Q: The target is a bacterial protein annotated as polyketide cyclase / dehydrase and lipid transport.

Target sequence: MQVDVRTEIVIDRPPSTVAAYAADPANVPRWYANIHEVRWVSEPPLRTGSQLEFAAQFLGRRLVYTYEVTEYVPGSLLVMRTARGPFPMETSYTWEPTAAGTRMTLRNRGEPAGFSRVLAPVLESAVRRANRADLARLKAELEAE

Starting minibinder: SFSERFALVFIGLGGFSKPIYQEMVAMLEDILKNRDLSDSNREEIKSVRATLKYLIREAKKAEAAQ

Structure prediction before any mutation:
């Protein structure tokens, strides 16, 4: 089963500011609701080939997965894919200038196995809602500074 | 297990909260009104719904303990 969700938001800040904050692994737990910790597997700074370990908390359980940066254009594009995880996943960010600031796009896609297609709309709706909430939190934090 | 696989999808793709679990339950209940669902799909949906209801109860307990 394939899941592919795109969300976007406009943030009243320059793209360099938005991208620097959002792409910084140290900031991820501040705006993602369910990611508790991000840790370097490779060494800073962020570049193509960088690996980061994400730890999410799920009702007393710790889920850990490793992303590898497959594309990075500072201020413009960041793509990460699973190096180690439960199924193939990809997260992509784009940052584009607009008259009102920055248009940030977040795309999450994955190929979870063992689920029928009838569940895909339910999963995508839930992911979309979660991503919108996370982006709104990012916007609020950036615009309060 | 099925429950673990489902939860891993959610966490891996963005994570979620109690209101999102509640919305998913409502969507599953609406799908269950479709009389043309196969028996296999109906059982899968009921199992996912049960898992989400469990997660909602656990989230309520965690909120009460804070």
């Amino acid at each position: 089963m394939q899941v592919d969700v795109r969300t976007e938001i406009v943030i009243d800040r320059p793209p360099s500011t938005v991208a620097a904050y959002a792409a910084d692994p140290a900031n991820v737990p501040r705006w993602y609701a369910n990611i508790h910790e991000v840790r370097w597997v490779s060494e800073p700074p962020l570049r193509t080939g960088s690996q980061l370990e994400f730890a999410a908390q799920f009702l007393g359980r710790r889920l850990v997965y490793t992303y590898e940066v497959t594309e990075y254009v500072p201020g413009s594009l960041l793509v990460m894919r699973t190096a180690r995880g439960p199924f193939p996943m990809e997260t992509s960010y784009t940052w584009e200038p607009t008259a009102a600031g920055t248009r940030m796009t977040l795309r999450n896609r994955g190929e979870p196995a063992g689920f029928s297609r009838v569940l895909a709309p339910v999963l995508e709706s839930a992911v979309r809602r979660a991503n919108r909430a996370d982006l709104a939190r990012l916007k609020a934090e950036l615009e309060a500074e | 297990s099925f429950s673990e696989r489902f939860a891993l999808v959610f966490i891996g793709l963005g994570g979620f909260s109690k209101p999102i679990y509640q919305e998913m339950v409502a969507m599953l209940e609406d799908i269950l009104k479709n009389r043309d669902l196969s028996d296999s799909n109906r059982e899968e949906i009921k199992s996912v719904r049960a898992t989400l209801k469990y997660l909602i109860r656990e989230a309520k307990k965690a909120e009460a303990a804070q």

A: All structures and binding outcomes here are computed predictions, not measurements.

Q: Does swapping G to Q at position 14, M to R at position 24 and E to N at position 44 weaken the binder?

A: Yes, it is predicted to be far weaker. Originally, binder G14 grazes the target from a loop, M24 meets target V122 and A126, and E44 hydrogen-bonds to target S116. The variant has no reliable pose, and this design alone cannot apportion blame.

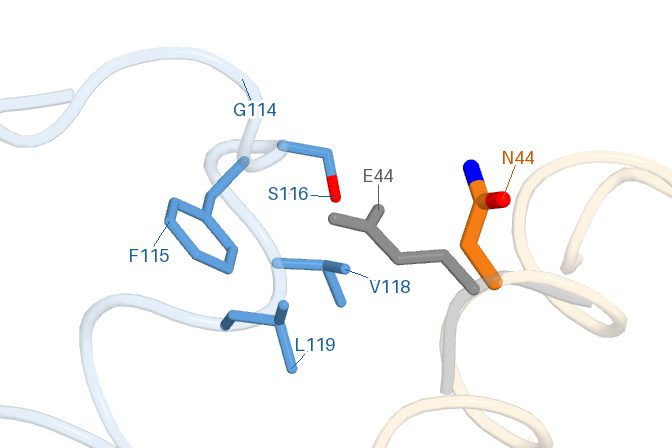
E to N at position 44, overlaid on the earlier pose near target S116 and L119, with the old side chain gray, the new one orange and target residues blue. The close-ups each come from a single predicted structure, whose polar contacts are dashed; the text goes by what most predictions agree on, which may be fewer bonds.

Q: Would I to E at position 45 improve on the start?

A: No, it is a large predicted setback. Binder I45, in helix 3, rests against target V118, and with glutamate no clear pose emerges. A charge probably suits this nonpolar spot poorly.

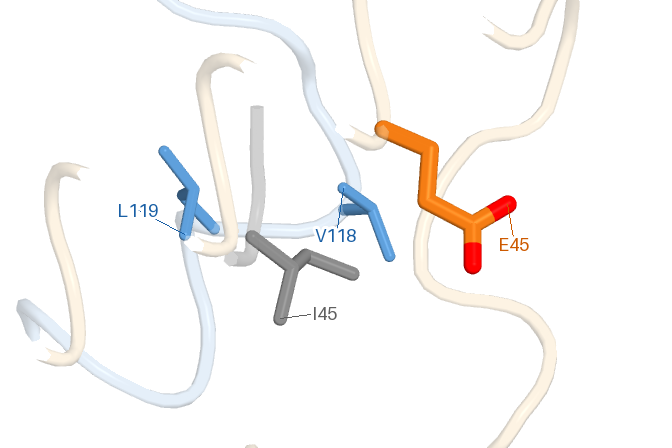
I to E at position 45, overlaid on the earlier pose near target V118 and L119.

Q: What happens to binding with E to A at position 44?

A: It likely drops sharply, and the pose becomes uncertain. Binder E44 touches target L119 and hydrogen-bonds to both the backbone and side chain of target S116. Alanine's side chain cannot make those bonds, which suggests they anchor helix 3.

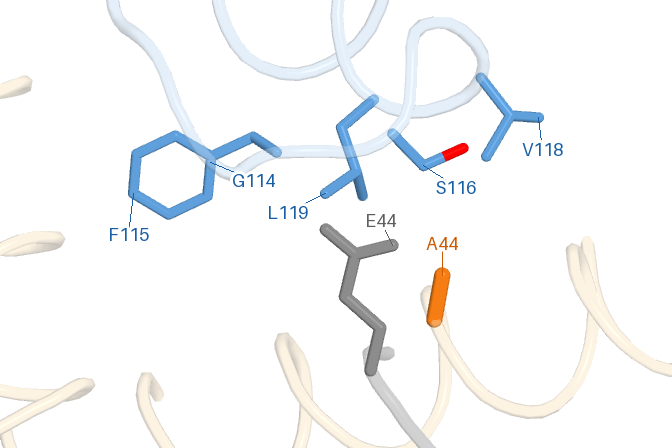
E to A at position 44, with target F115, S116 and L119.

Q: Hypothetically, would M to R at position 24 alone make binding worse or better?

A: Much worse, as modelled. Binder M24, in helix 2, covers V122 and A126 on the target's helix. Arginine leaves no dependable pose, plausibly because burying its charge there is costly.

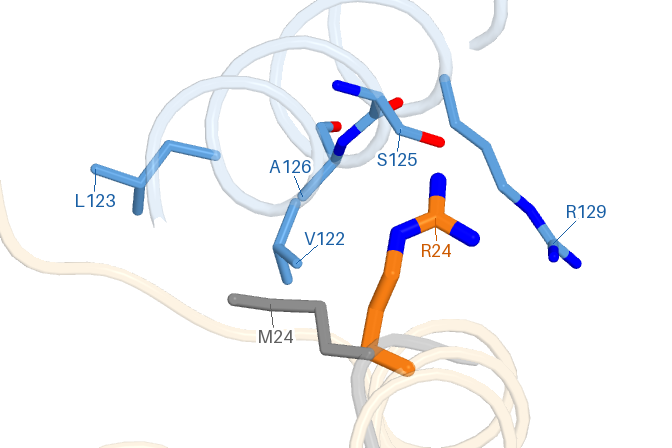
M to R at position 24, overlaid on the earlier pose near target V122 and A126.

Q: True or false: G to S at position 15 changes binding very little.

A: True, in the prediction. Glycine in this binder loop skims target N34 and A130, while serine contacts target A33 and N34 and hydrogen-bonds to D134. Binder F10 loses target A126, perhaps offsetting that. The start remains the running best.

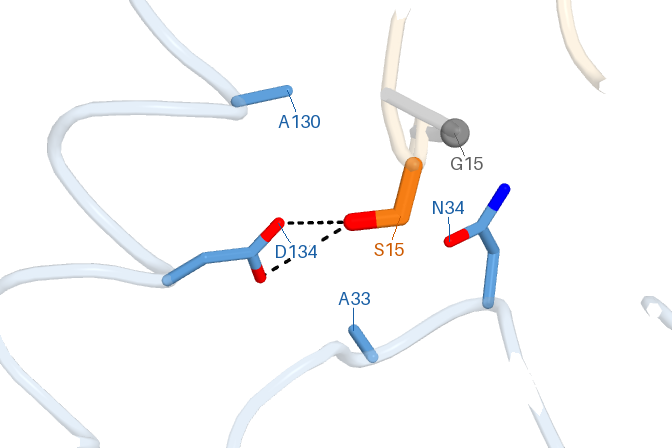
G to S at position 15, with target A33, N34 and D134.

Q: Is it correct that I to V at position 45 outperforms the running best?

A: Correct, predicted binding improves, and the swap carries forward. Isoleucine presses on target V118, whereas the smaller, still nonpolar valine only brushes V118 and L119. The contacts do not explain the gain.

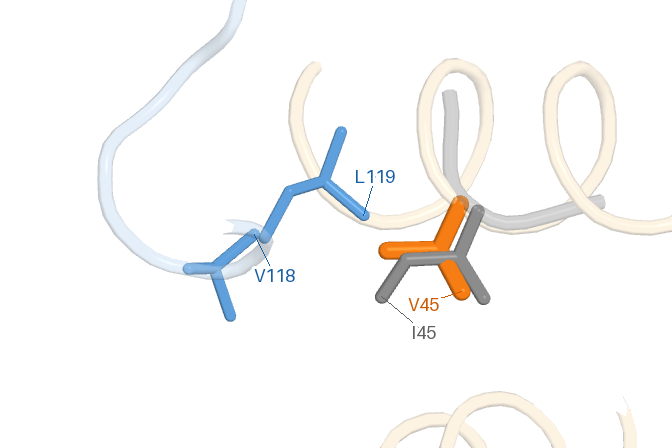
I to V at position 45, with target V118 and L119.

Q: Do M to S at position 24 and L to W at position 28 weaken the new running best?

A: Yes, computed binding is far weaker. Binder S24 hardly reaches target V122 and gives up A126, while W28 keeps leucine's contact with target V122 and adds L119. Lost nonpolar coverage, tryptophan's bulk or both could be responsible.

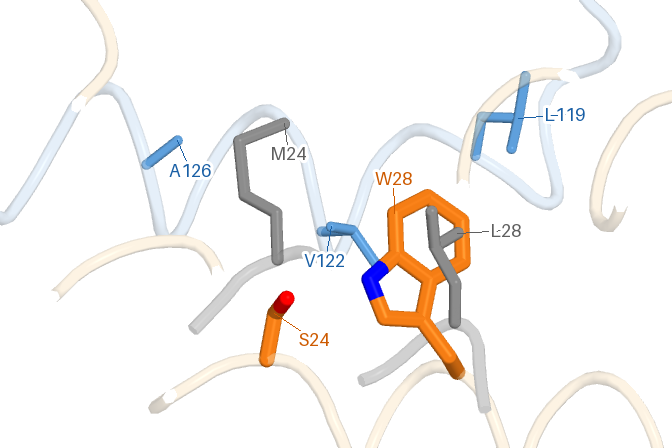
M to S at position 24 and L to W at position 28, with target L119, V122 and A126.

Q: Would A to I at position 7 be an improvement?

A: No, it is predicted to be a lateral change and is not kept. Either side chain meets target F58 from helix 1, so the extra bulk seems to add little.

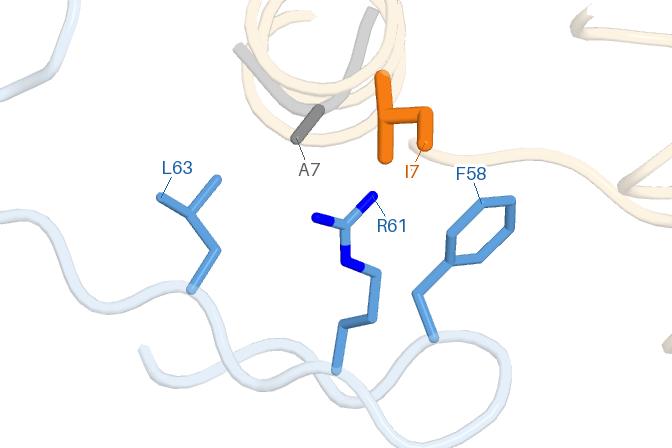
A to I at position 7, with target F58, R61 and L63.

Q: What happens with I to N at position 20 and M to G at position 27?

A: Binding likely falls steeply. Binder I20 lies against target A126, R129 and A130, and M27 against target V122 and S125. Their replacements merely graze R129 and V122, respectively, probably stripping helix 2 of much of its nonpolar grip.

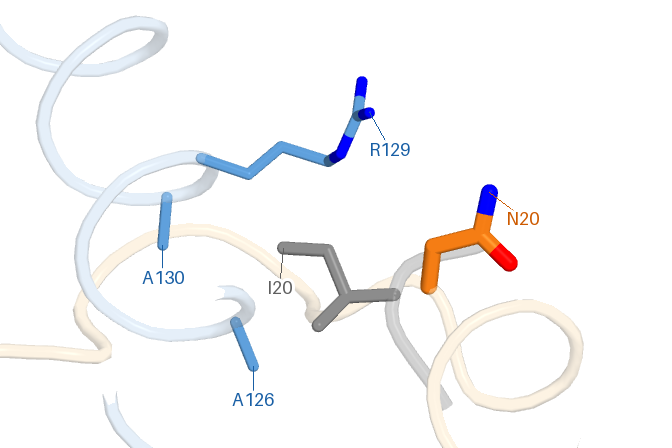
I to N at position 20, with target A126, R129 and A130.

Q: Would L to M at position 8, G to I at position 15 and A to L at position 59 make binding worse or better?

A: Better, by prediction, and all three carry forward. Binder position 8 moves from target P86 to L63. Position 15 trades a backbone hydrogen bond with target N34 for contact with A126 and V127. Binder L59 reaches target F58 and L59, where alanine has no lasting contact. Added nonpolar packing may help, though no swap is isolated.

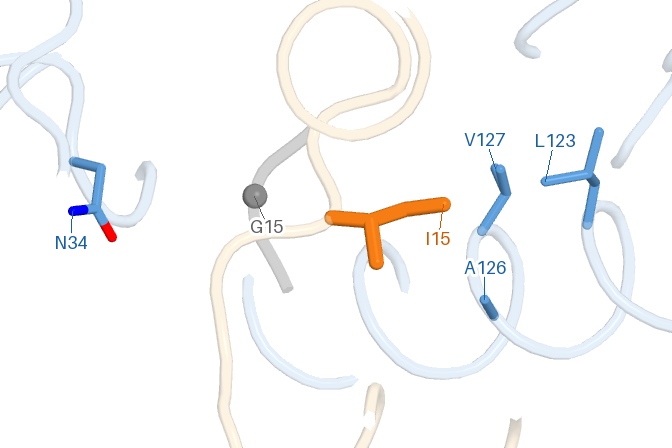
G to I at position 15, with target N34, A126 and V127.

Q: True or false: V to L at position 9, I to N at position 15 and L to N at position 28 change binding very little.

A: False, modelled binding deteriorates. Binder L9 keeps valine's contacts and adds target L123. However, N15 leaves target A126 and V127 for A33 and N34, and N28 loosens its hold on target V122. The polar amides may suit the target's helix poorly.

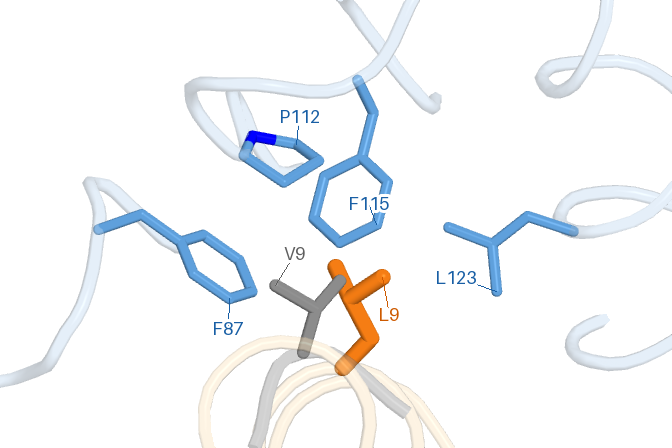
V to L at position 9, with target F87, P112, F115 and L123.

Q: Is it correct that L to E at position 37 outperforms the running best?

A: Incorrect, it is expected to underperform badly. Binder L37, in a loop, only skims target V118, and glutamate makes no stable contact. Binder N41 also loses target S116 and V118, so the harm may be indirect, through unsettling helix 3.

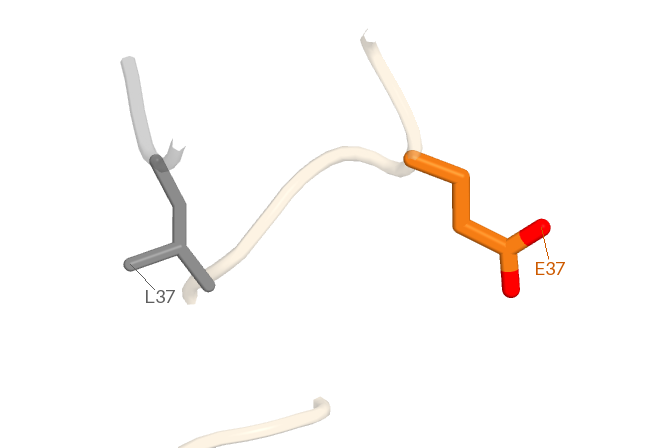
L to E at position 37, with the old binder overlaid on the new pose and no target residue close enough to draw.

Q: Do I to K at position 11, L to R at position 28 and E to G at position 58 weaken binding?

A: Yes, predicted binding is much weaker, with no trustworthy pose. Beforehand, binder I11 meets target F58 and L63, L28 meets target V122, and E58 meets target L59. Two charges on nonpolar surfaces are plausible culprits, and glycine may also destabilize helix 3.

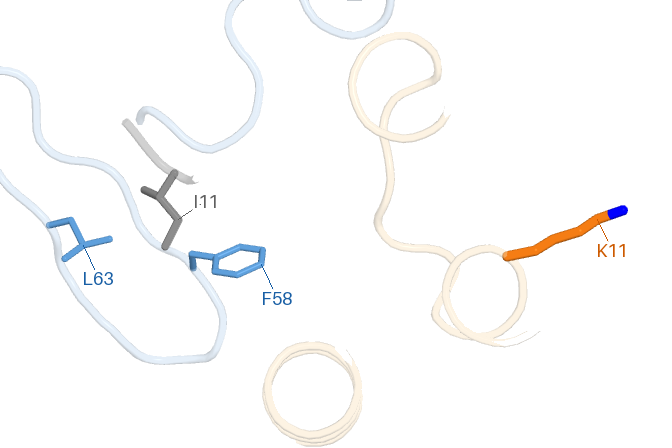
I to K at position 11, overlaid on the earlier pose near target F58 and L63.

Q: Would M to F at position 8, Y to Q at position 21 and A to M at position 62 improve the design?

A: No, the prediction is a major setback. In the running best, binder M8 contacts target L63, Y21 contacts target F58, and A62 brushes target L59. The variant cannot be placed reliably, so crowding or lost aromatic packing remain guesses.

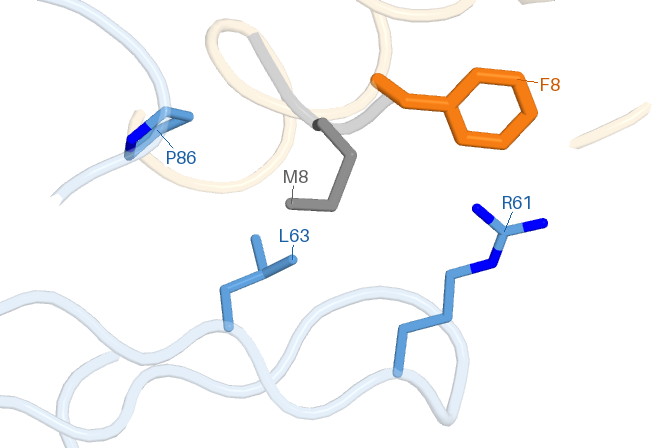
M to F at position 8, with target R61, L63 and P86.

Q: What happens with F to G at position 6 and L to F at position 59?

A: Binding likely stays put, and neither swap is kept. Binder position 6 loses target F115, while position 59 retains target F58 and L59. The binder shifts, and new contacts, such as its I15 with target F58, may balance the losses.

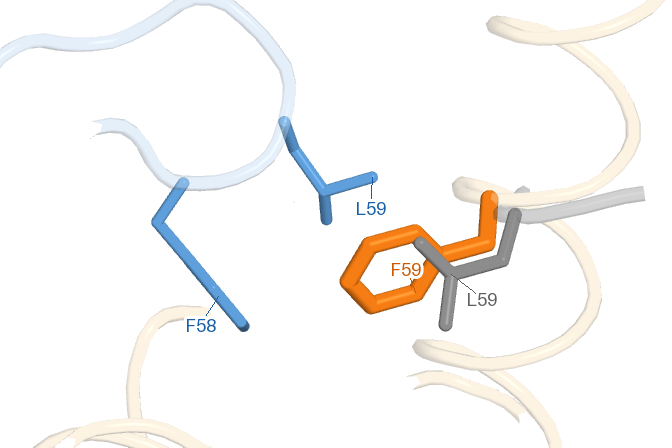
L to F at binder position 59, with target F58 and L59.

Q: Would A to T at position 7 and F to T at position 16 make binding worse or better?

A: Better, as computed, and both are kept. Binder T7 reaches target R61, where alanine in the running best has no steady partner. In the loop, T16 keeps target N34 and F58 but drops A56. Binder I11 gains a backbone hydrogen bond to target N34, suggesting a closer fit that cannot be credited to either swap alone.

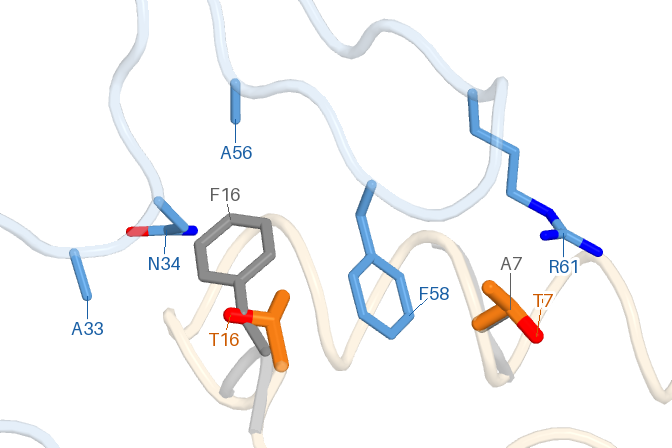
A to T at position 7 and F to T at position 16, with target N34, A56, F58 and R61.

Q: True or false: M to T at position 8 changes binding very little.

A: True, predicted binding is about level, so methionine stays. Threonine keeps target L63 and exchanges R61 for P86, apparently an even trade.

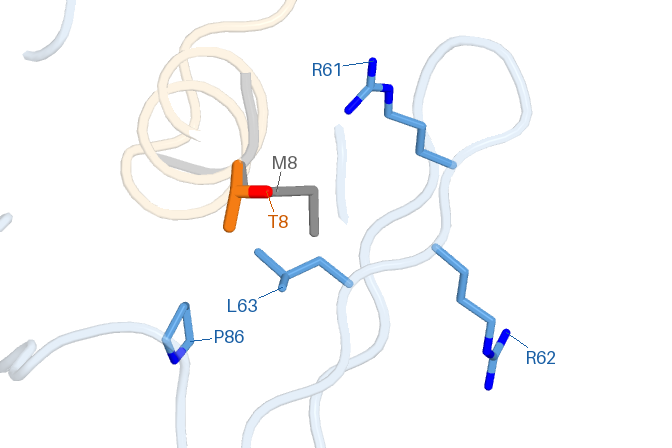
M to T at position 8, with target R61, L63 and P86.

Q: Which design comes out best overall?

A: The one carrying T7, M8, I15, T16, V45 and L59, predicted to bind far better than the start: SFSERFTMVFIGLGITSKPIYQEMVAMLEDILKNRDLSDSNREEVKSVRATLKYLIRELKKAEAAQ

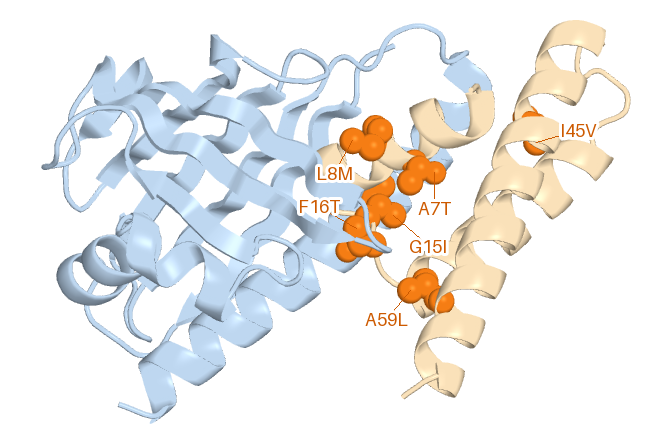
The final complex, with the target pale blue, the binder pale orange and side chains that differ from the start as orange spheres.

Q: What does this target want from a binder?

A: The predictions favor sizeable nonpolar side chains at binder positions 15, 20, 24, 27 and 28, covering the target's helix from V122 to A130, and glutamate at 44 to hydrogen-bond with target S116. Single swaps support binder M24 and E44, while the rest are inferred from combinations.

They also favor nonpolar or aromatic residues at binder positions 11, 21 and 59 around target F58, valine at 45, and threonines together at 7 and 16. Position 8 tolerates methionine or threonine. They disfavor charges at binder positions 24, 37 and 45, probably also at 11 and 28, and small or polar replacements along helix 2's nonpolar face.